The surface that this nanobody covers on its target, a small serum protein 1-like protein from Polypteridae, is made of strands and the loops beside them. It is rich in aromatic and aliphatic side chains, with polar groups and exposed backbone among them. Structures and binding outcomes here are all computed, and nothing has been measured.

Target sequence: MMFLAWTLVFSFLGISHSELCIAGQSQMVVTEDGRYVIPTYCTDPFDETIYQSGTKWRTSNCMDCYCEMGGFECCQTKIDVPQNIPDDCIMEFDQNECKYWIFKMDNRSTPC

Starting nanobody: EVQLVESGGGLVQAGGSLRLSCVASGIPLWISTMAWYRQPPGNERDWVATIIARFIEYADSVKGRFTVSRDNAKNTLYLQMNSLEPEDTATYYCWDYLFDIWGQGTLVTVSS

Predicted complex (target, then binder):
């Protein structure tokens, strides 16, 4: 079994846009029976989790990815930081949802 | 509150080295795409380098001379600048793409 080496194409689409993307492509491998193939699955570039073609996922660093036929594209959208938070409220960043929540200091179940 | 604070700038002779630091507070640094920019006196702000997780890209003008690194335990982004030239004279800024936050800048002056 031959191991896949990913080629990461770092694409900086511009700092003035609301979105930044990177892309990658699986590289050709040799199967056990001697055939040359390009895998149709993708590898998450940050934690190396394998995703099948047609899959969407979110990375641990808040990028949204899509895999198609061994090529992936991951994009990060800017997060607005809430302003003018009331004195009796607290702001918390939720890494799983990739956004801020604002709730009462004494009661997390009460939104501000 | 998310803040970025640069430090380490100063006056250095051509051929010398400096290490800049960008300390982030309010979020773990590693979830953000980060970049170094510089603004030479009287000129536009120029891109220097970008880091996404472990992946780093450099402007051609600094490749081989500058190195970006990150210390997650100290929540700090570094720019190691070697073989400095007078053309490297600028105010250096770190930028957090995800939250669209800039530091205040640190001045580097390279004398001939």
């Amino acid at each position: 079994m031959m191991f896949l080496a990913w080629t990461l194409v770092f694409s900086f689409l511009g700092i003035s846009h609301s979105e930044l993307c990177i892309a990658g492509q699986s590289q050709m491998v040799v199967t056990e029976d001697g055939r040359y193939v390009i895998p149709t699955y993708c590898t998450d570039p940050f934690d190396e989790t394998i995703y099948q073609s047609g899959t969407k996922w979110r990375t641990s660093n808040c990028m949204d990815c899509y895999c198609e036929m061994g090529g992936f594209e991951c994009c990060q959208t800017k997060i607005d930081v809430p302003q003018n938070i009331p004195d009796d409220c607290i702001m918390e960043f939720d890494q799983n949802e990739c956004k801020y929540w604002i709730f009462k200091m004494d009661n997390r179940s009460t939104p501000c | 509150e998310v803040q970025l604070v640069e430090s380490g700038g100063g006056l250095v002779q051509a051929g010398g080295s400096l290490r800049l630091s960008c300390v982030a507070s309010g979020i773990p640094l590693w979830i953000s795409t980060m970049a170094w920019y510089r603004q030479p006196p009287g000129n536009e702000r120029d891109w220097v380098a970008t880091i996404i997780a472990r992946f780093i890209e450099y402007a051609d003008s600094v490749k081989g001379r500058f190195t970006v690194s990150r210390d997650n335990a100290k929540n700090t982004l570094y720019l190691q600048m070697n073989s400095l030239e007078p053309e490297d004279t600028a105010t250096y800024y770190c930028w957090d793409y995800l939250f669209d936050i800039w530091g205040q800048g640190t001045l580097v002056t390279v004398s001939s």

Both chains are numbered sequentially, not by an antibody scheme. At the start, the binder's CDR1 lies against target N61, Q76 and F93, its CDR2 against target F10, P45 and F46, and its CDR3 along target S18 to L20 and Q76 to V81. Each design is compared with the reference, the best design up to that point.

Binder F99, in CDR3, packs against target I79, V81, F93 and Y100. What happens when F99→Y adds a hydroxyl to its ring? Predicted affinity decreases sharply, and the starting design remains the reference. No reliable pose emerges, so there are no new contacts to read. One possibility is that this largely nonpolar patch has neither room nor a partner for the hydroxyl.

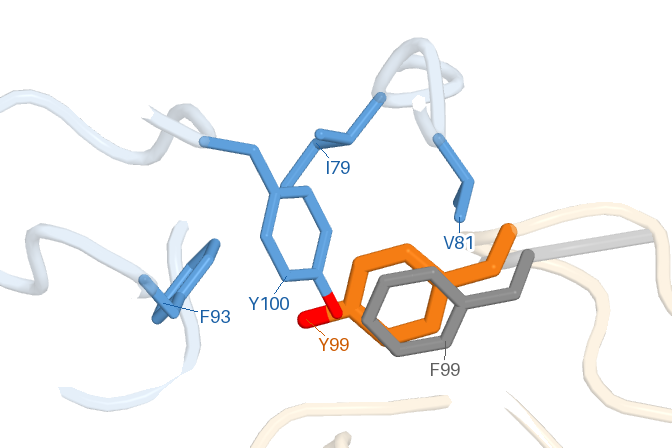
F99→Y with target I79, V81, F93 and Y100, showing the old side chain in gray, the new one in orange and target residues in blue. Here and below, any dashes link polar atoms that lie close in one sampled model; only those that persist from model to model count as bonds in the text.

In CDR2, binder F55 rests on target L8, P45 and F46. How does the same addition, F55→Y, fare here? The score is about level, and the change is not kept. Tyrosine stays on P45 and F46 and hydrogen-bonds to the P45 backbone, but leaves L8. The gain and the loss may cancel.

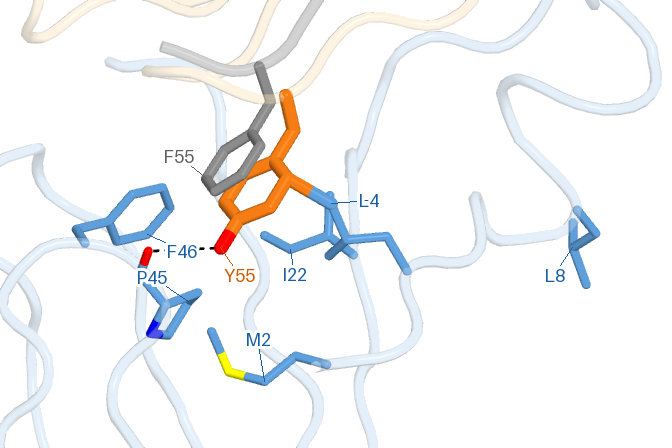
F55→Y with nearby target residues, including L8, P45 and F46.

Binder A53, also in CDR2, touches target F46. What does A53→P do? The design is inferior by the score and is set aside. Proline contacts F46 and N61, and there are small gains elsewhere, but binder W30 loses target S60 and N61, and binder T50 loses target F10. The rigid ring probably shifts the loop and its CDR1 neighbor.

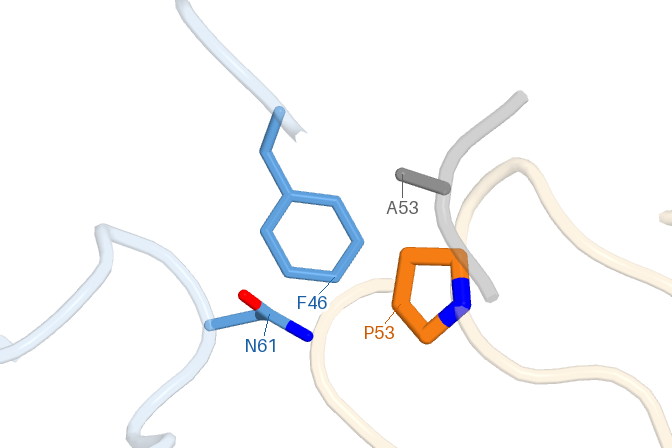
A53→P beside target F46 and N61.

Within CDR2, binder T50 packs on target F10 and F12, I52 on target F10, L20 and F46, and F55 on target L8, P45 and F46. What comes of T50→N/I52→L/F55→Y? Predicted affinity increases, and this becomes the reference. N50 only grazes F10, L52 keeps F46 while reaching target I22 and M63, and Y55 packs on F46 and bonds to the P45 backbone. Leucine's new hydrophobic contacts are a plausible cause, and F55→Y alone made little difference, but no design separates the changes at 50 and 52.

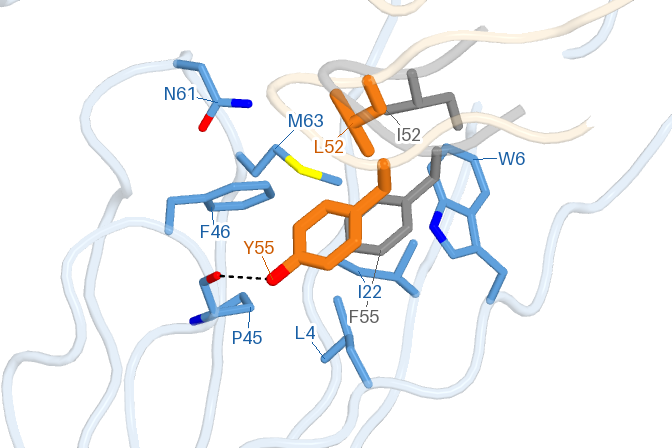
I52→L and F55→Y with target residues including I22, P45, F46 and M63.

Binder Y55 now lies on target F46 and hydrogen-bonds to the backbone of P45. What follows when Y55→G removes the side chain? There is a large decrease in predicted affinity, so tyrosine stays. The binder has no dependable placement. Since phenylalanine and tyrosine serve about equally, the aromatic ring is probably what matters, though glycine may also loosen the loop.

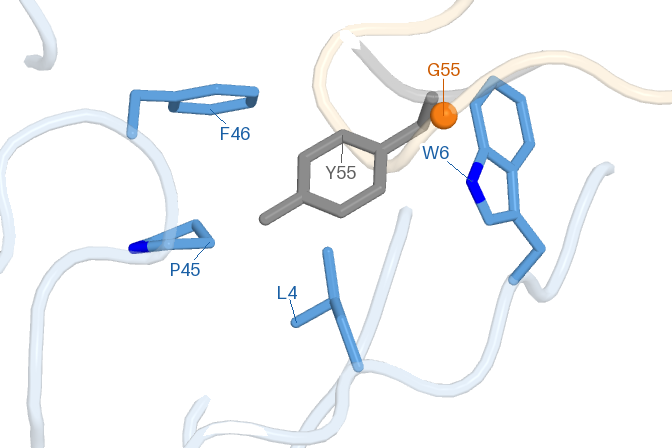
Y55→G laid onto the earlier design's pose, near target P45 and F46.

Binder F99 still sits among target I79, V81, F93 and Y100. How does a smaller, branched side chain, F99→I, compare? It is superior by the score and enters the reference. Isoleucine itself packs only on V81, but CDR1 gains contacts: binder I27 meets target F93, and binder I31 meets target C62 and Q95. Removing the ring may let CDR1 settle closer.

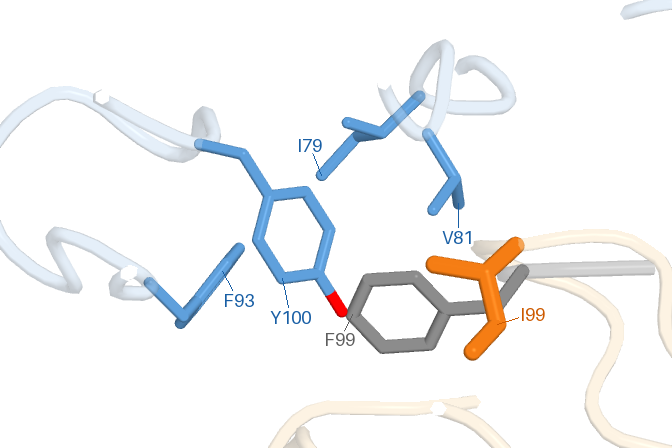
F99→I with target I79, V81, F93 and Y100.

Binder S32, in CDR1, brushes target Q76. In this reference, binder Y55 packs on target L8, F10, P45 and F46 and bonds to the P45 backbone, while binder D100, in CDR3, forms a salt bridge with target K78. What is the effect of S32→K/Y55→F/D100→Q? Predicted affinity decreases steeply, and none of these is carried forward. The complex cannot be modelled with confidence. Phenylalanine was tolerated at 55 earlier, so suspicion falls on the long, charged lysine or the lost salt bridge, without deciding between them.

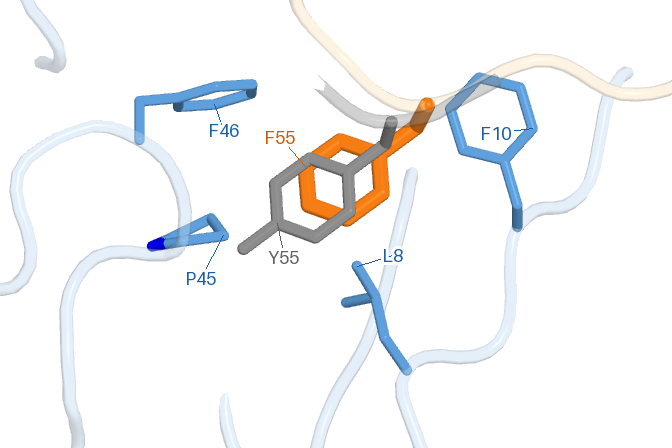
The Y55→F part of this design, with target L8, F10, P45 and F46.

Binder I99 packs on target V81. What about the longer, flexible side chain of I99→M? By the score it is inferior, and isoleucine is retained. Methionine reaches target I79, V81, F93 and Y100, much as phenylalanine did, and binder W47 and N50 gain contacts. However, binder I27 loses target F93, I31 loses target C62, and Y55 loses target F10. Filling this patch from position 99 seems to come at CDR1's expense.

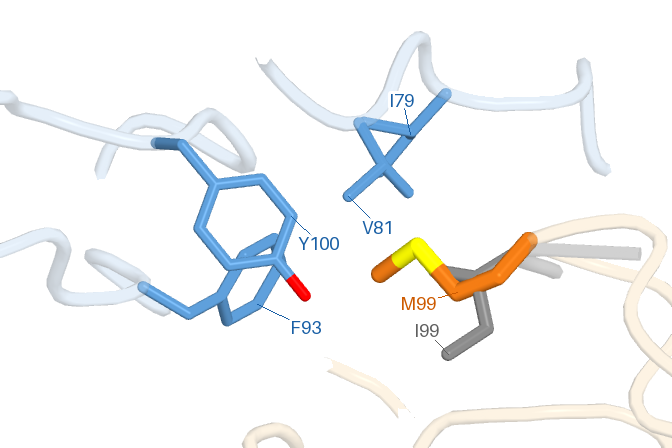
I99→M with target I79, V81, F93 and Y100.

Binder A53 makes its contact with target F46. Does the small polar side chain of A53→S alter things? Predicted affinity is essentially unchanged, and the reference keeps alanine. Serine touches F46 too, and its hydroxyl finds no hydrogen bond to the target, so it appears to be an even exchange.

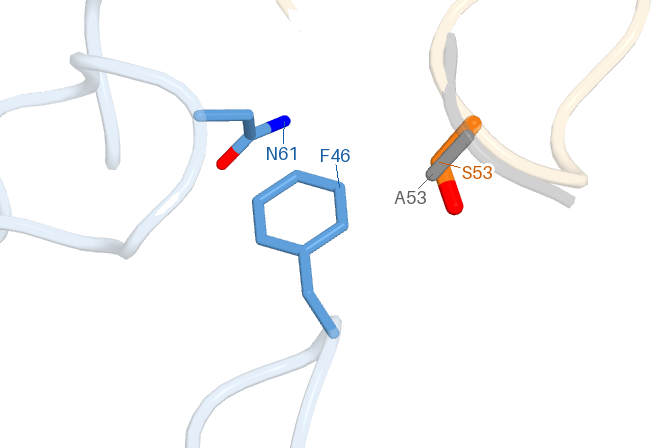
A53→S next to target F46 and N61.

In CDR3, binder L98 packs on target Q76 and I79 and makes a backbone-to-backbone hydrogen bond with I79. What results from L98→F? An increase in predicted affinity makes this the new reference. Phenylalanine preserves those interactions and adds target C62, T77 and F93. The ring probably fills space that leucine left open, outweighing the loss of binder Y55's contact with target F10 and binder E57's with target F12.

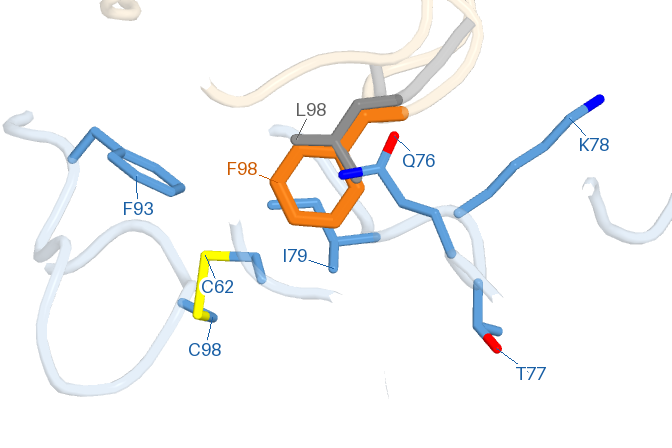
L98→F among target residues including C62, Q76, T77, I79 and F93.

Binder D100 packs against target K78 and pairs with its charge. How does the neutral aromatic of D100→Y perform? Predicted affinity decreases, so aspartate stays. Tyrosine lies against target H17 and K78 but cannot form the salt bridge. Binder Y97 also loses its bonds to the backbone of target S18 and E19, and binder I27 leaves target F93. The added packing apparently does not repay the lost charge pair and the disturbance around it.

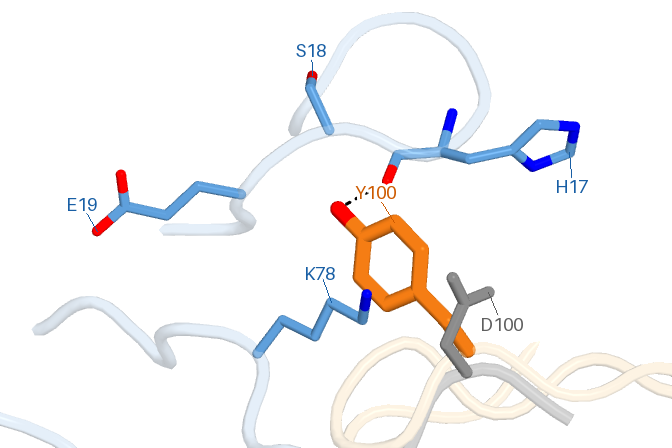
D100→Y with target H17, S18, E19 and K78.

Binder F98 contacts target C62, Q76, T77, I79 and F93, with its backbone bonded to I79. Where does F98→V leave the design? It is far inferior by the score and is dropped. Valine keeps Q76, I79 and the backbone bond but gives up C62, T77 and F93, and CDR1's contacts are reshuffled. With both leucine and valine behind phenylalanine, this site seems to reward a large hydrophobic side chain.

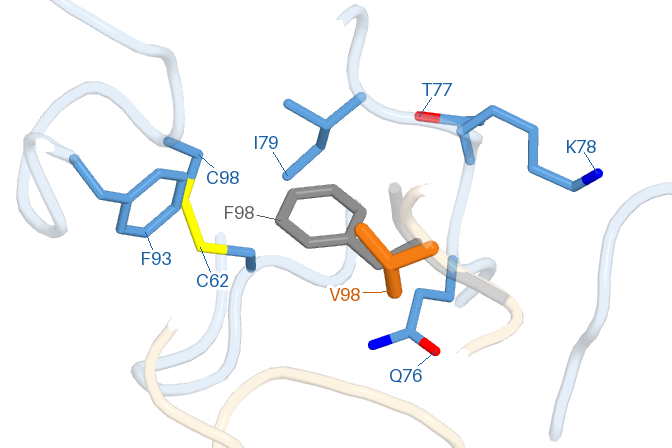
F98→V with target residues including C62, Q76, T77, I79 and F93.

In the current reference, binder I99 touches target I79, V81 and Y100. What happens with I99→T, which is also branched but smaller and polar? Predicted affinity decreases, and the reference stands. Threonine retains only V81, while binder I27 loses target F93 and binder W30 loses target S60 and N61. Being small is evidently not enough: the position appears to suit a side chain that is both compact and nonpolar.

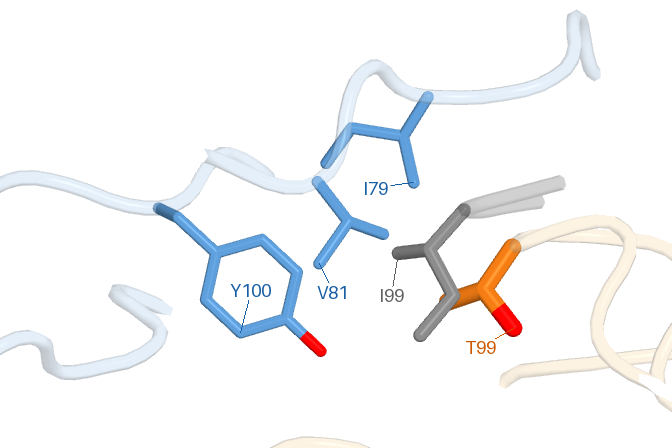
I99→T beside target I79, V81 and Y100.

Binder Y97, in CDR3, packs on target E19, L20, Q76 and K78 and hydrogen-bonds to the backbone of S18, E19, L20 and Q76. What does removing its hydroxyl, Y97→F, bring? The design is superior by the score and takes over as the reference. The hydrogen bonds are gone, but the ring keeps its packing and adds S18, and binder Y37 in the framework picks up target I15. Those bonds may have barely repaid the cost of taking the hydroxyl out of water, though the contacts alone do not explain the gain.

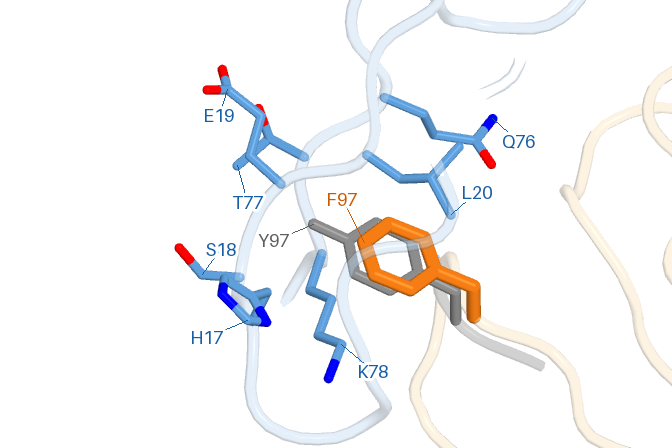
Y97→F with target residues including S18, E19, L20, Q76 and K78.

Binder S32 has only a glancing contact with target Q76. What if S32→D places a negative charge there? Predicted affinity decreases greatly, and serine is kept. Aspartate makes no stable contact with the target. Binder V2 and G26 lose their hold on target Y100, and binder I27 moves from target F93 to Y100. Serine may therefore help shape CDR1 in a spot that suits a larger, charged residue poorly. The earlier design containing K32 fits this idea, although it carried other changes.

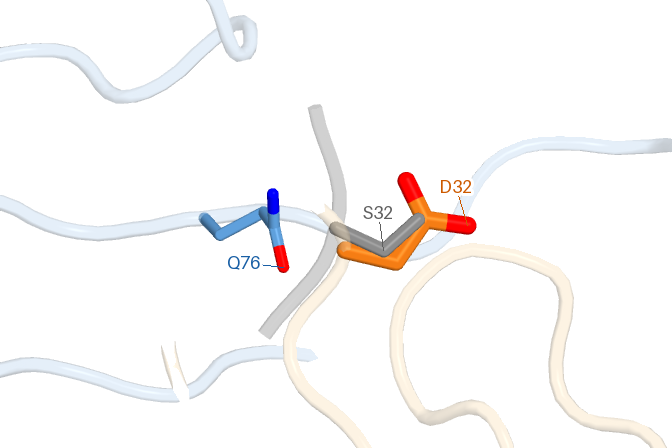
S32→D near target Q76.

The methyl group of binder A53 sits against target F46. What is the consequence of deleting it with A53→G? The score hardly moves, and alanine remains. Glycine only skims target F46 and N61. As alanine, serine and glycine are comparable, the methyl probably contributes little, and proline's penalty more likely came from its ring and backbone constraint.

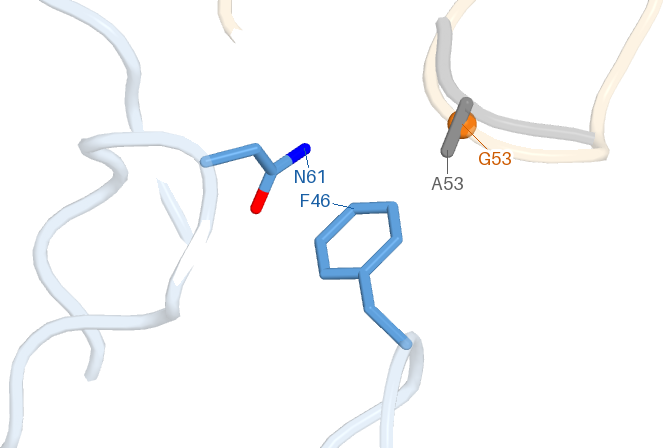
A53→G with target F46 and N61.

Binder R54, in CDR2, hydrogen-bonds to the backbone of target P45 and F46. How does R54→K, which keeps the charge, compare? Predicted affinity holds about steady, and the reference is unchanged. Lysine loses those bonds and makes only faint contact with P45. They may be worth little because water can satisfy the same groups.

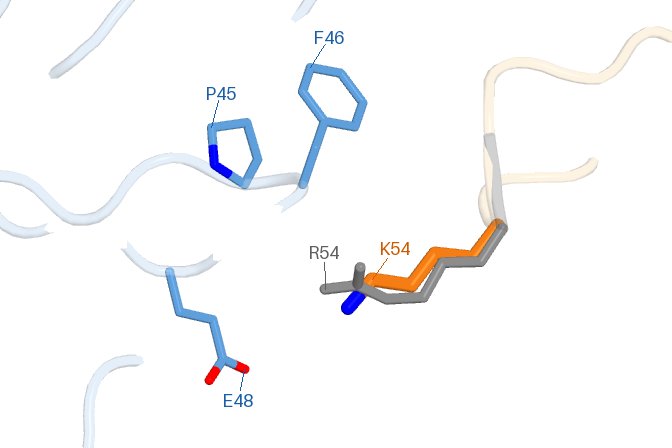
R54→K near target P45, F46 and E48.

Binder G26, in CDR1, hydrogen-bonds through its backbone to target Y100. What does adding a side chain, G26→M, do? The design and the reference are about equal by the score, so glycine stays. Methionine keeps the bond and packs on target M91. This contact at the rim may be too exposed to offset the cost of ordering a flexible side chain.

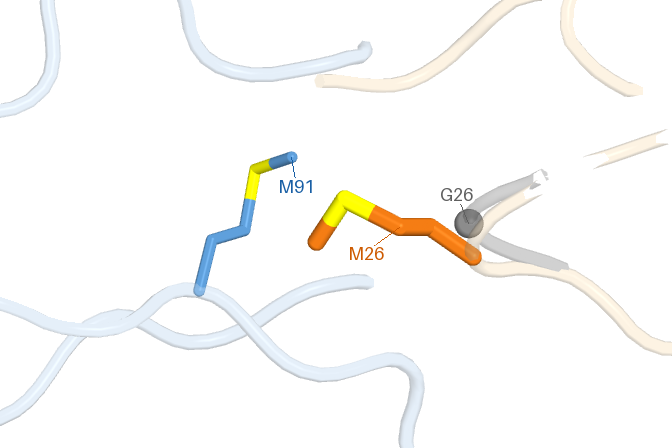
G26→M beside target M91.

Binder T33, in CDR1, packs on target L20 and hydrogen-bonds to target Q76 through both side chain and backbone. What is the outcome of T33→A? Predicted affinity decreases, and threonine is retained. Alanine still touches L20, but the bonds to Q76 disappear. Binder F97 trades target S18 for T77, and binder Y37 and W95 lose target I15. Threonine's bonds probably help hold this part of the interface in register.

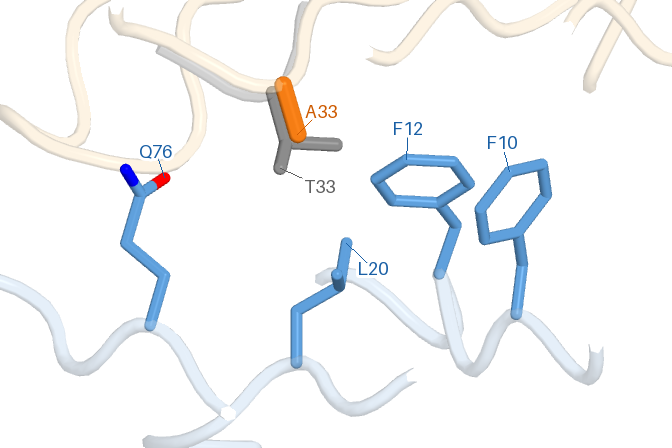
T33→A with target F10, F12, L20 and Q76.

The best design overall carries T50→N/I52→L/F55→Y/Y97→F/L98→F/F99→I. It is far superior to the starting design by the score, and its interface is predicted with confidence.

Final nanobody: EVQLVESGGGLVQAGGSLRLSCVASGIPLWISTMAWYRQPPGNERDWVANILARYIEYADSVKGRFTVSRDNAKNTLYLQMNSLEPEDTATYYCWDFFIDIWGQGTLVTVSS

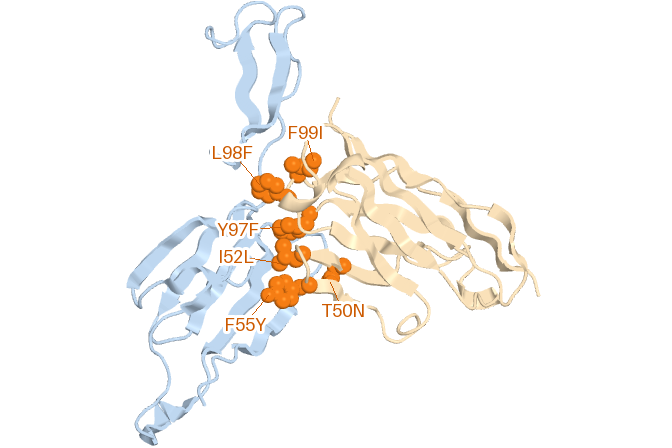
The whole final complex, with the target in pale blue, the binder in pale orange and the side chains that differ from the start as orange spheres.

Against this target, the predictions favor a hydrophobic CDR3 with each side chain sized to its site. Binder position 97 does better with phenylalanine than tyrosine against target S18 to L20, Q76 and K78. Position 98 wants a large ring reaching target C62, T77 and F93, and position 99 a compact, nonpolar isoleucine by target I79 and V81, which seems to leave room for CDR1. In CDR2, they favor an aromatic residue at 55 against target F46. Leucine at 52, near target I22 and M63, is supported only as part of a combined change.

The polar interactions that the predictions favor keeping are binder T33 with target Q76 and binder D100 with target K78. There is more freedom at binder 26, at 53 among small residues, and at 54 between arginine and lysine. They argue against aspartate, and possibly any charge, at 32, as well as alanine at 33, proline at 53, glycine at 55, valine at 98, bulkier or polar residues at 99, and tyrosine in place of the acid at 100.